The target is a bacterial protein of the glyoxalase/bleomycin resistance protein/dioxygenase family. The site lies across its strands, bordered by loops and short helical stretches.

Target sequence: MAEDTSKQGVFSWNELMTRDVAGAKAFYGGLLGWTLEDAPMPEMGMTYTLAKVGDIPVGGIMPMPPEVGPDMPSVWGSYVNVDDVDAAAQKAVELGGTVYKEPTDIPGVGRFCVIGDPQGAVLSLIKFLPMGA

The binder is an 81-residue minibinder with two helices joined by a long loop.

Starting sequence: RRRTAAEVMTEEELALLLAIERYKVYLLLVRLVKRTGRPINKGGFTPDLFPDDFTEETFERAFARAQRAKERLLERVRRRQ

Predicted structure:
């Protein structure tokens, strides 16, 4: 994660959920020159892949949940920093959006929600915990 | 005031926790579409994209697995203190 992830409105993380992790690694590795570092999660039966430019983490690649079937299109998802996740979720509804995931703490990480804009685009809003002193 | 080890995670641990939460959000979105019969967006999450056998039980099993994976990851972080 980038150190300046706390500023309101800045994109903080991007993550591909894909039908074909091996294919995505080959495509984006070849296209963008990412270093790809696998992090197995055997309890979930999946491997998360961290994408880096040099030593800089720029995003992740993970498989689609197998429960959603083979026809679900692959999708990039993004996280945007907000100062106050609860207020942002409320404001999103006032502006004609939808809250798909209510503000929720992620222990050790911060607080997030997931919204849809009025045209149906999905975005995560997040407030990270402060970095250590 | 001192930070706990749970507040200071490796980049990999942070990414894995976010991935688990994203996985859970996807399960919630699929359940919403199946329960309502309405798409999330015009180009994406429509009821016809999901298998007929995605049920409340399927959701509960997958969601519980993700919760357990999160709990185990957090426990490993705590033990490094």
């Amino acid at each position: 994660m980038a150190e300046d992830t706390s500023k309101q409105g800045v994109f903080s993380w991007n993550e591909l959920m894909t039908r074909d992790v091996a294919g995505a690694k080959a495509f984006y590795g070849g296209l963008l020159g990412w270093t790809l570092e696998d992090a197995p999660m055997p309890e979930m039966g999946m491997t998360y892949t961290l994408a880096k430019v040099g030593d800089i983490p720029v995003g992740g690649i993970m498989p689609m949940p197998p429960e959603v079937g083979p026809d679900m299109p692959s999708v990039w998802g993004s996280y945007v920093n907000v100062d106050d996740v609860d207020a942002a979720a409320q404001k999103a509804v006032e502006l004609g959006g939808t809250v798909y995931k209510e503000p929720t703490d992620i222990p050790g990480v911060g607080r997030f929600c997931v919204i849809g804009d009025p045209q149906g685009a999905v975005l995560s809003l997040i407030k990270f915990l402060p970095m250590g002193a | 005031r001192r930070r706990t080890a749970a507040e200071v995670m490796t980049e990999e641990e942070l990414a894995l926790l976010l991935a688990i939460e994203r996985y859970k959000v996807y399960l919630l979105l699929v359940r919403l579409v199946k329960r309502t019969g309405r798409p999330i967006n015009k180009g994406g999450f429509t009821p016809d994209l999901f298998p007929d056998d995605f049920t409340e039980e399927t959701f509960e099993r997958a969601f519980a697995r993700a919760q357990r994976a999160k709990e185990r990851l957090l426990e490993r972080v705590r033990r490094r203190q």

Nothing here comes from an assay: all structures and effects on binding are a model's predictions. Each round alters the template, meaning the best binder so far. Substituted residues always belong to the binder, and their contact partners to the target.

Q: What does arginine in place of Leu74, in the second helix, do?

A: It comes out behind in the prediction, so leucine stays. Neither version is placed reliably on the target, and contacts cannot explain the difference.

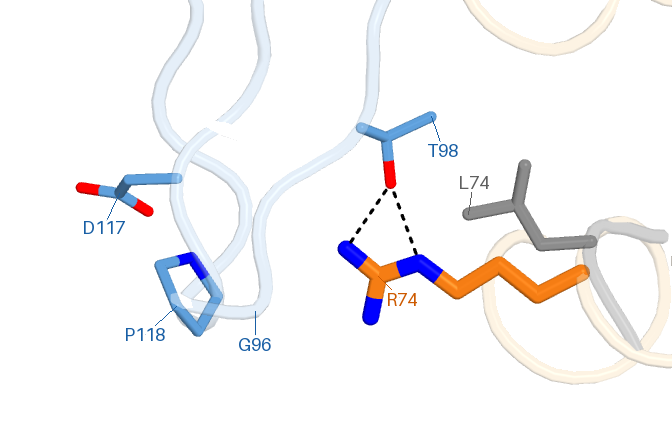
Arginine (orange) in place of Leu74 (gray), with target residues Gly96, Thr98, Asp117 and Pro118 (blue). Throughout, dashed lines are the polar contacts of just the one model drawn; the text follows the consensus of the predictions, so the two can differ.

Q: How does methionine in place of Phe45, in the connecting loop, fare?

A: Predicted affinity rises, and this variant becomes the template. The binder now has a credible pose, with its Met45 against the target's Met72. A flexible side chain may fit there more easily than a rigid ring.

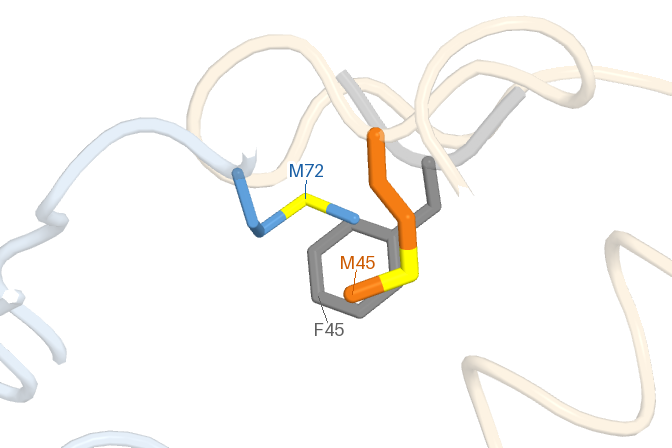
Methionine in place of Phe45, with target Met72.

Q: What about alanine in place of Arg65, in the second helix?

A: Predicted affinity falls, and arginine is kept. Arg65 hydrogen-bonds to the backbone of target Met44, whereas with alanine the whole pose becomes uncertain. That bond may help position this template.

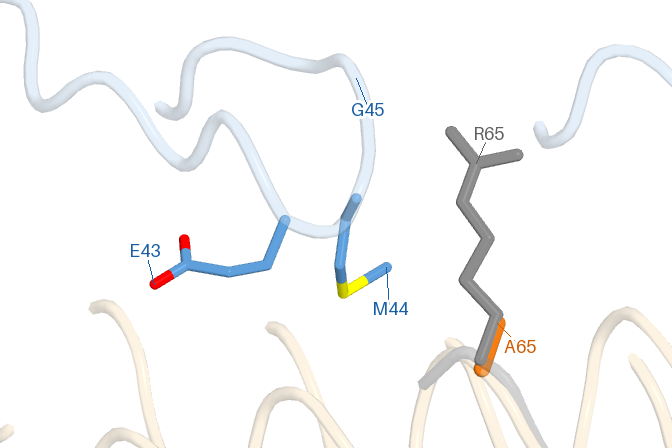
Alanine in place of Arg65, with target Glu43, Met44 and Gly45.

Q: What follows from arginine in place of Leu14, in the first helix?

A: The variant comes out far ahead in the prediction and is carried forward. Arginine preserves leucine's contact with target Val109 and adds hydrogen bonds to the backbones of Gly108 and Leu129, plausibly anchoring the helix to both loops. Elsewhere, binder Tyr23 meets target Met46, while Arg65 gives up its bond to Met44.

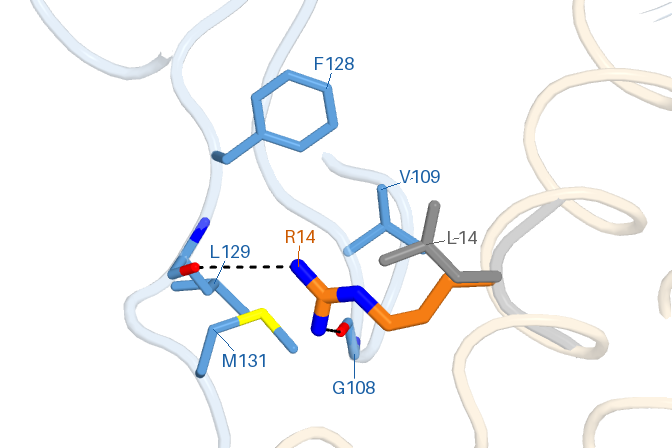
Arginine in place of Leu14, with target Gly108, Val109 and Leu129.

Q: What happens with leucine in place of Ala5, in the opening loop, together with alanine in place of Arg22, in the first helix?

A: Predicted affinity rises, and both join the template. Ala5 only grazes target Gly108, whereas leucine rests against Pro107. Arg22 forms a salt bridge with target Glu15, which alanine trades for faint contact with Glu15, Met17 and Tyr79. Added nonpolar contact or relief of crowding could be responsible, but neither substitution is tested alone.

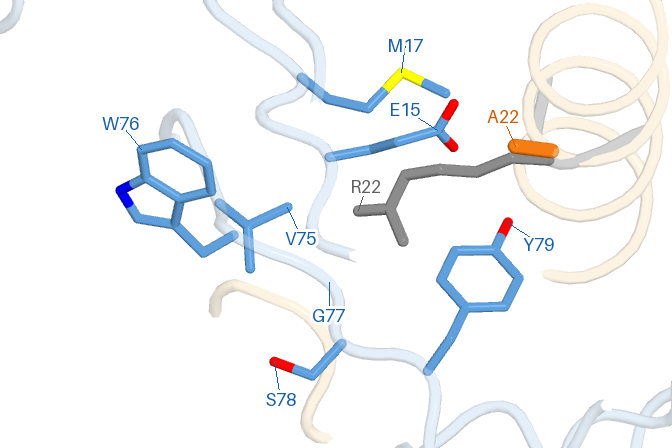
Alanine in place of Arg22, with target Glu15, Met17, Gly77 and Tyr79.

Q: How does tyrosine in place of Phe63, in the second helix, compare?

A: The prediction is about level, so the template stands. Phenylalanine has no lasting target contact, and tyrosine, longer by a hydroxyl, only brushes Lys101.

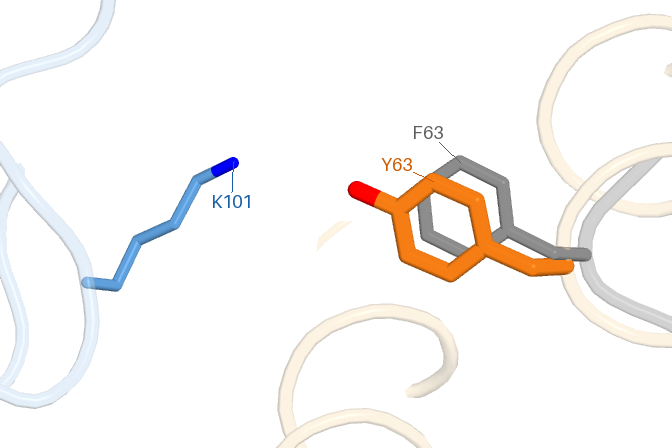
Tyrosine in place of Phe63, with target Lys101.

Q: And phenylalanine in place of Leu17, in the first helix?

A: This comes out behind in the prediction and is dropped. Leucine touches target Ile106 and Val109, but the ring keeps only Val109. Although contacts appear elsewhere, binder Arg14 loses its bond to Gly108 and Tyr23 leaves Met46, suggesting that the extra bulk disturbs the helix's seating.

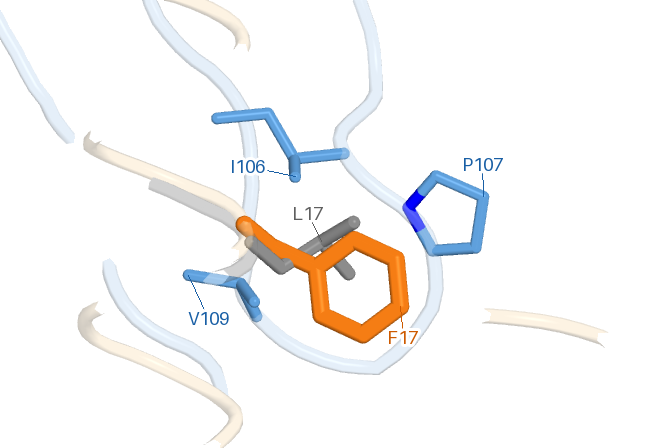
Phenylalanine in place of Leu17, with target Ile106, Pro107 and Val109.

Q: What comes of arginine in place of Ile40, in the connecting loop, plus glutamine in place of Thr58, in the second helix?

A: Predicted affinity falls, and neither is kept. Glutamine touches target Glu67 as threonine does, but arginine forfeits isoleucine's packing against Tyr100. Binder Lys42 and Leu49 also lose contacts. The loop substitution seems the likelier cause, though the two effects cannot be separated.

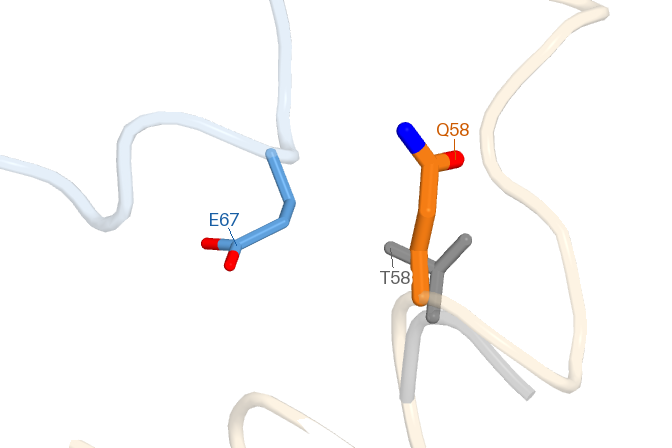
Glutamine in place of Thr58, with target Glu67.

Q: What does histidine in place of Ala6, in the opening loop, do?

A: Predicted affinity holds roughly steady, and alanine remains. Both touch target Leu129 and bond to Gly132 backbone to backbone, which needs no particular side chain. Histidine also reaches Gly108 and Pro130, a gain perhaps offset by binder Arg72 losing its salt bridge to Glu43.

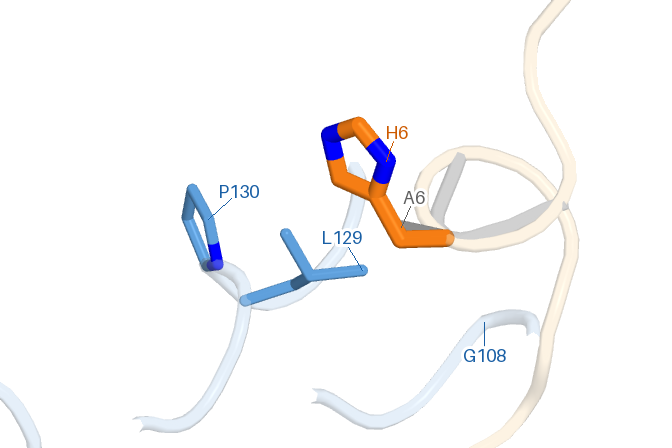
Histidine in place of Ala6, with target Gly108, Leu129 and Pro130.

Q: How does glutamate in place of Arg14, in the first helix, fare?

A: Predicted affinity falls sharply, so arginine stays. The hydrogen bonds to target Gly108 and Leu129 vanish, as does packing against Val109 and Met131, and the binder shifts. Glutamate is shorter and cannot donate hydrogen bonds to backbone carbonyls, which probably explains why it finds no stable partner.

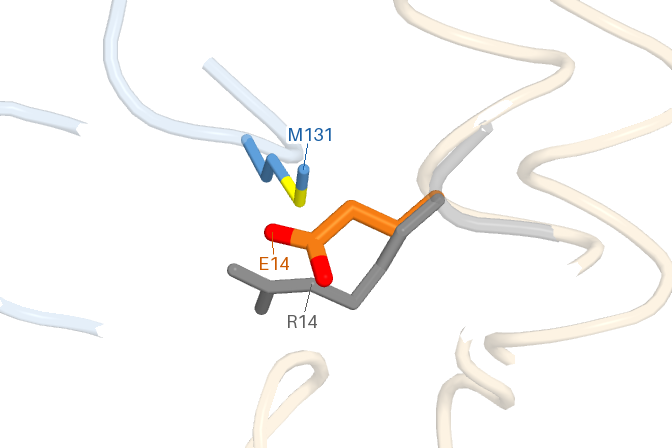
Glutamate in place of Arg14, with target Met131.

Q: What about alanine in place of Leu74, in the second helix?

A: It comes out behind in the prediction and is set aside. Leucine lies against target Pro107, a contact alanine does not sustain, and binder Leu16, Tyr23 and Arg65 lose contacts while others form. Since arginine also trails here, a sizeable nonpolar side chain seems preferred.

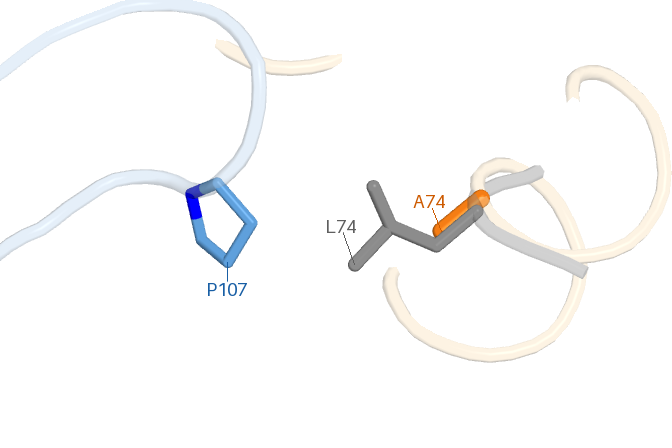
Alanine in place of Leu74, with target Pro107.

Q: What follows from arginine in place of Pro51, in the connecting loop?

A: The prediction hardly moves, and proline is retained. Arginine keeps the contacts with target Val68 and Gly69, reaches Glu67 and forms a bond between its own backbone and that of Val68. Binder Arg72 loses its salt bridge, however, and the added contacts bring no clear benefit.

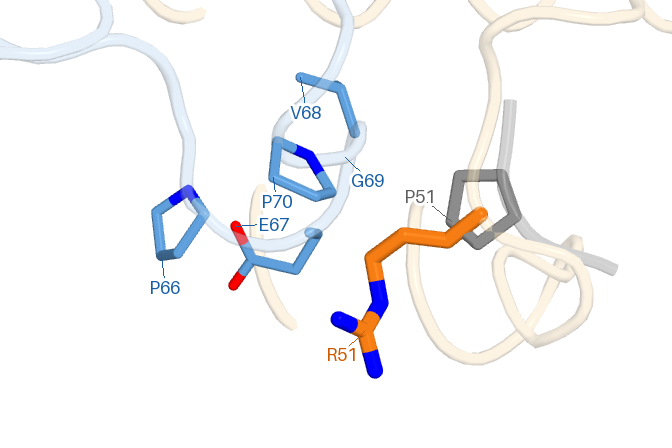
Arginine in place of Pro51, with target Glu67, Val68 and Gly69.

Q: And serine in place of Leu49, in the same loop?

A: Predicted affinity is about the same, leaving the template unchanged. Leucine sits against target Met72, while the small, polar serine merely skims Met72 and Val68. This packing apparently contributes little.

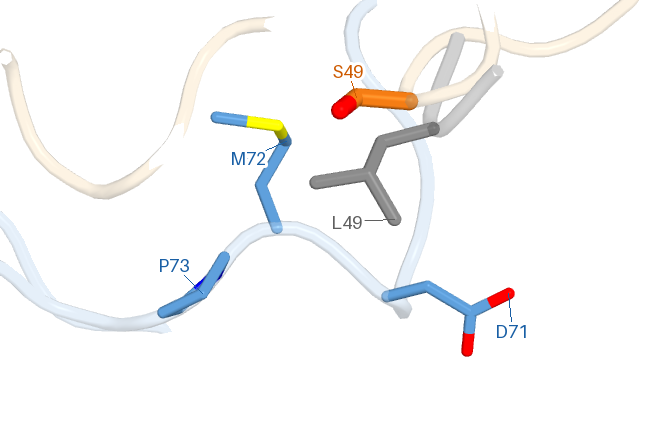
Serine in place of Leu49, with target Asp71, Met72 and Pro73.

Q: What happens with proline in place of Leu32, in the first helix?

A: Predicted affinity falls, so leucine stays. Its contact with target Tyr100 disappears, and binder Lys42 and Leu49 lose contacts too. Proline lacks the backbone hydrogen that a helix relies on, so it may also distort the approach to the loop.

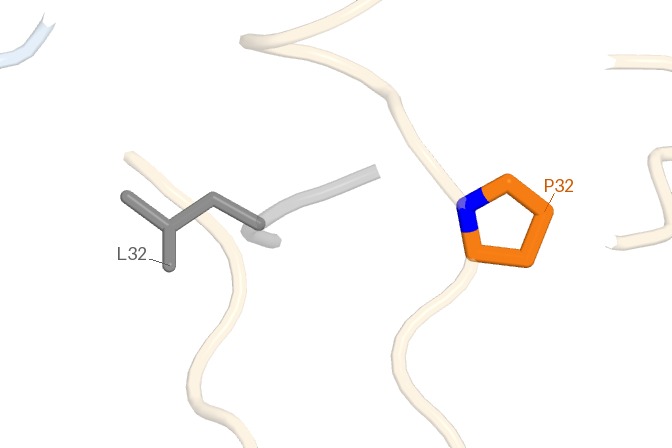
Proline in place of the binder's Leu32.

Q: How does asparagine in place of Arg76, in the second helix, compare?

A: The two finish about even in the prediction, and arginine remains. The shorter, neutral asparagine loses the salt bridge to target Glu43, and binder Arg65 loses one to Glu67. Such charge pairs may be worth little when water competes for them.

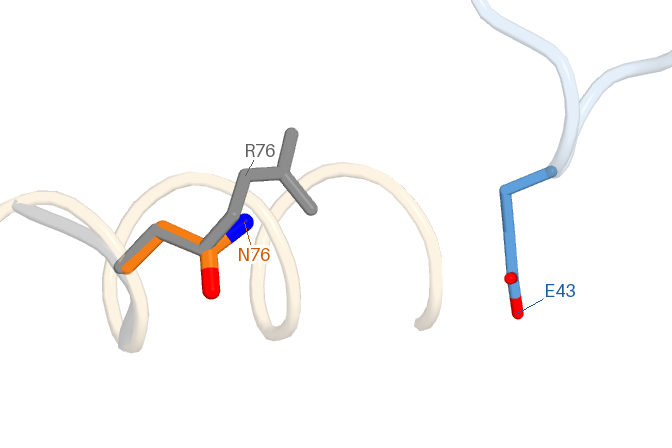
Asparagine in place of Arg76, with target Glu43.

Q: What does isoleucine in place of Phe50, in the connecting loop, do?

A: It comes out ahead in the prediction and enters the template. Phenylalanine leans on target Met72, which isoleucine scarcely reaches, while binder Ala62 gains contact with Glu67. These contacts do not readily explain the gain.

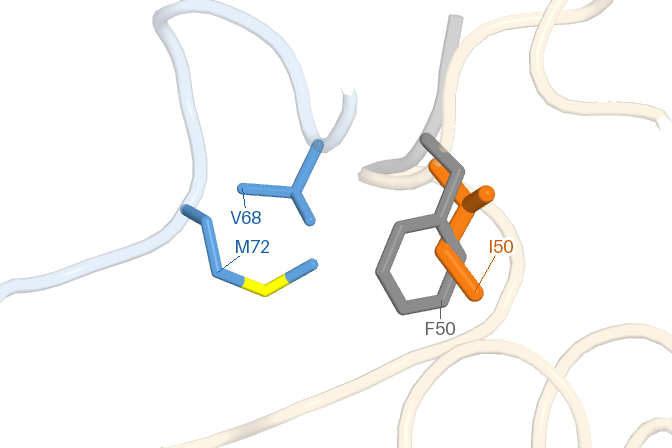
Isoleucine in place of Phe50, with target Val68 and Met72.

Q: What comes of glutamine in place of Tyr26, in the first helix?

A: Predicted affinity changes little, and tyrosine is kept. Glutamine loses target Val68 but still meets Met17, Met64 and Pro65, and binder Tyr23 gains a hydrogen bond to Glu67. The aromatic ring at position 26 seems dispensable.

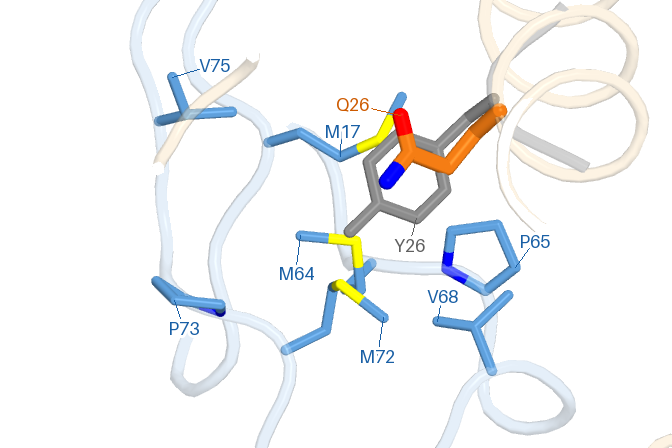
Glutamine in place of Tyr26, with target Met17, Met64, Pro65 and Val68.

Q: How does arginine in place of Glu11, in the first helix, fare?

A: The prediction is essentially level, so the template stands. Glutamate touches target Pro57 and Met131, and arginine only Met131. Neither forms a salt bridge, which may be why reversing the charge matters so little.

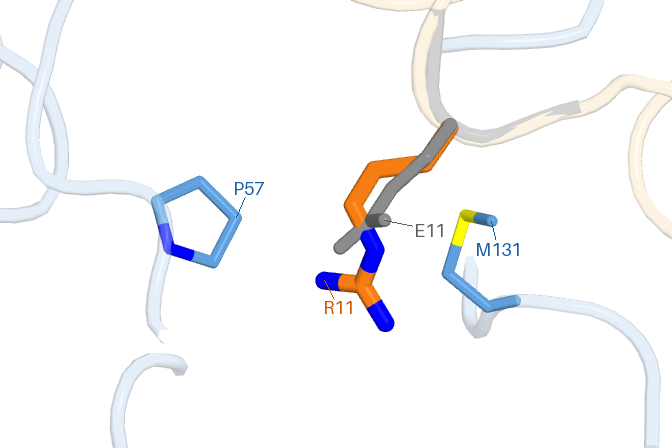
Arginine in place of Glu11, with target Pro57 and Met131.

The best design overall carries leucine in place of Ala5, arginine in place of Leu14, alanine in place of Arg22, methionine in place of Phe45 and isoleucine in place of Phe50. It comes out far ahead of the start in the prediction, with a confidently modelled interface.

Final sequence: RRRTLAEVMTEEERALLLAIEAYKVYLLLVRLVKRTGRPINKGGMTPDLIPDDFTEETFERAFARAQRAKERLLERVRRRQ

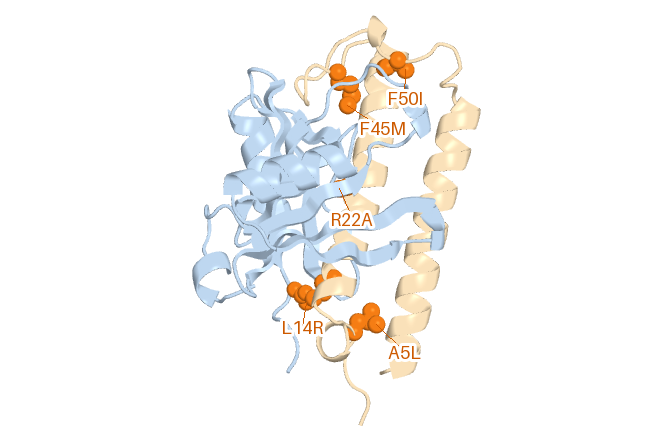
The final complex, with the target pale blue, the binder pale orange and side chains that differ from the start as orange spheres.

The predictions favor a binder whose first helix lays a largely nonpolar face, including Leu16, Leu18, Ala19 and Val25, across the target's strands. Their strongest preference is arginine at binder position 14, bonding to the backbones of target Gly108 and Leu129. They also favor leucines at 17, 32 and 74, facing target Val109, Tyr100 and Pro107 respectively, and methionine at 45 and isoleucine at 50 near target Met72. Leucine at 5 and alanine at 22 are supported only as a pair.

Binder positions 6, 11, 26, 49, 51, 63 and 76 tolerate the alternatives tried. The predictions argue against glutamate or leucine at 14, phenylalanine at 17, 45 or 50, proline at 32, alanine or arginine at 74, arginine at 40 combined with glutamine at 58 and, at least in an early template, alanine at 65.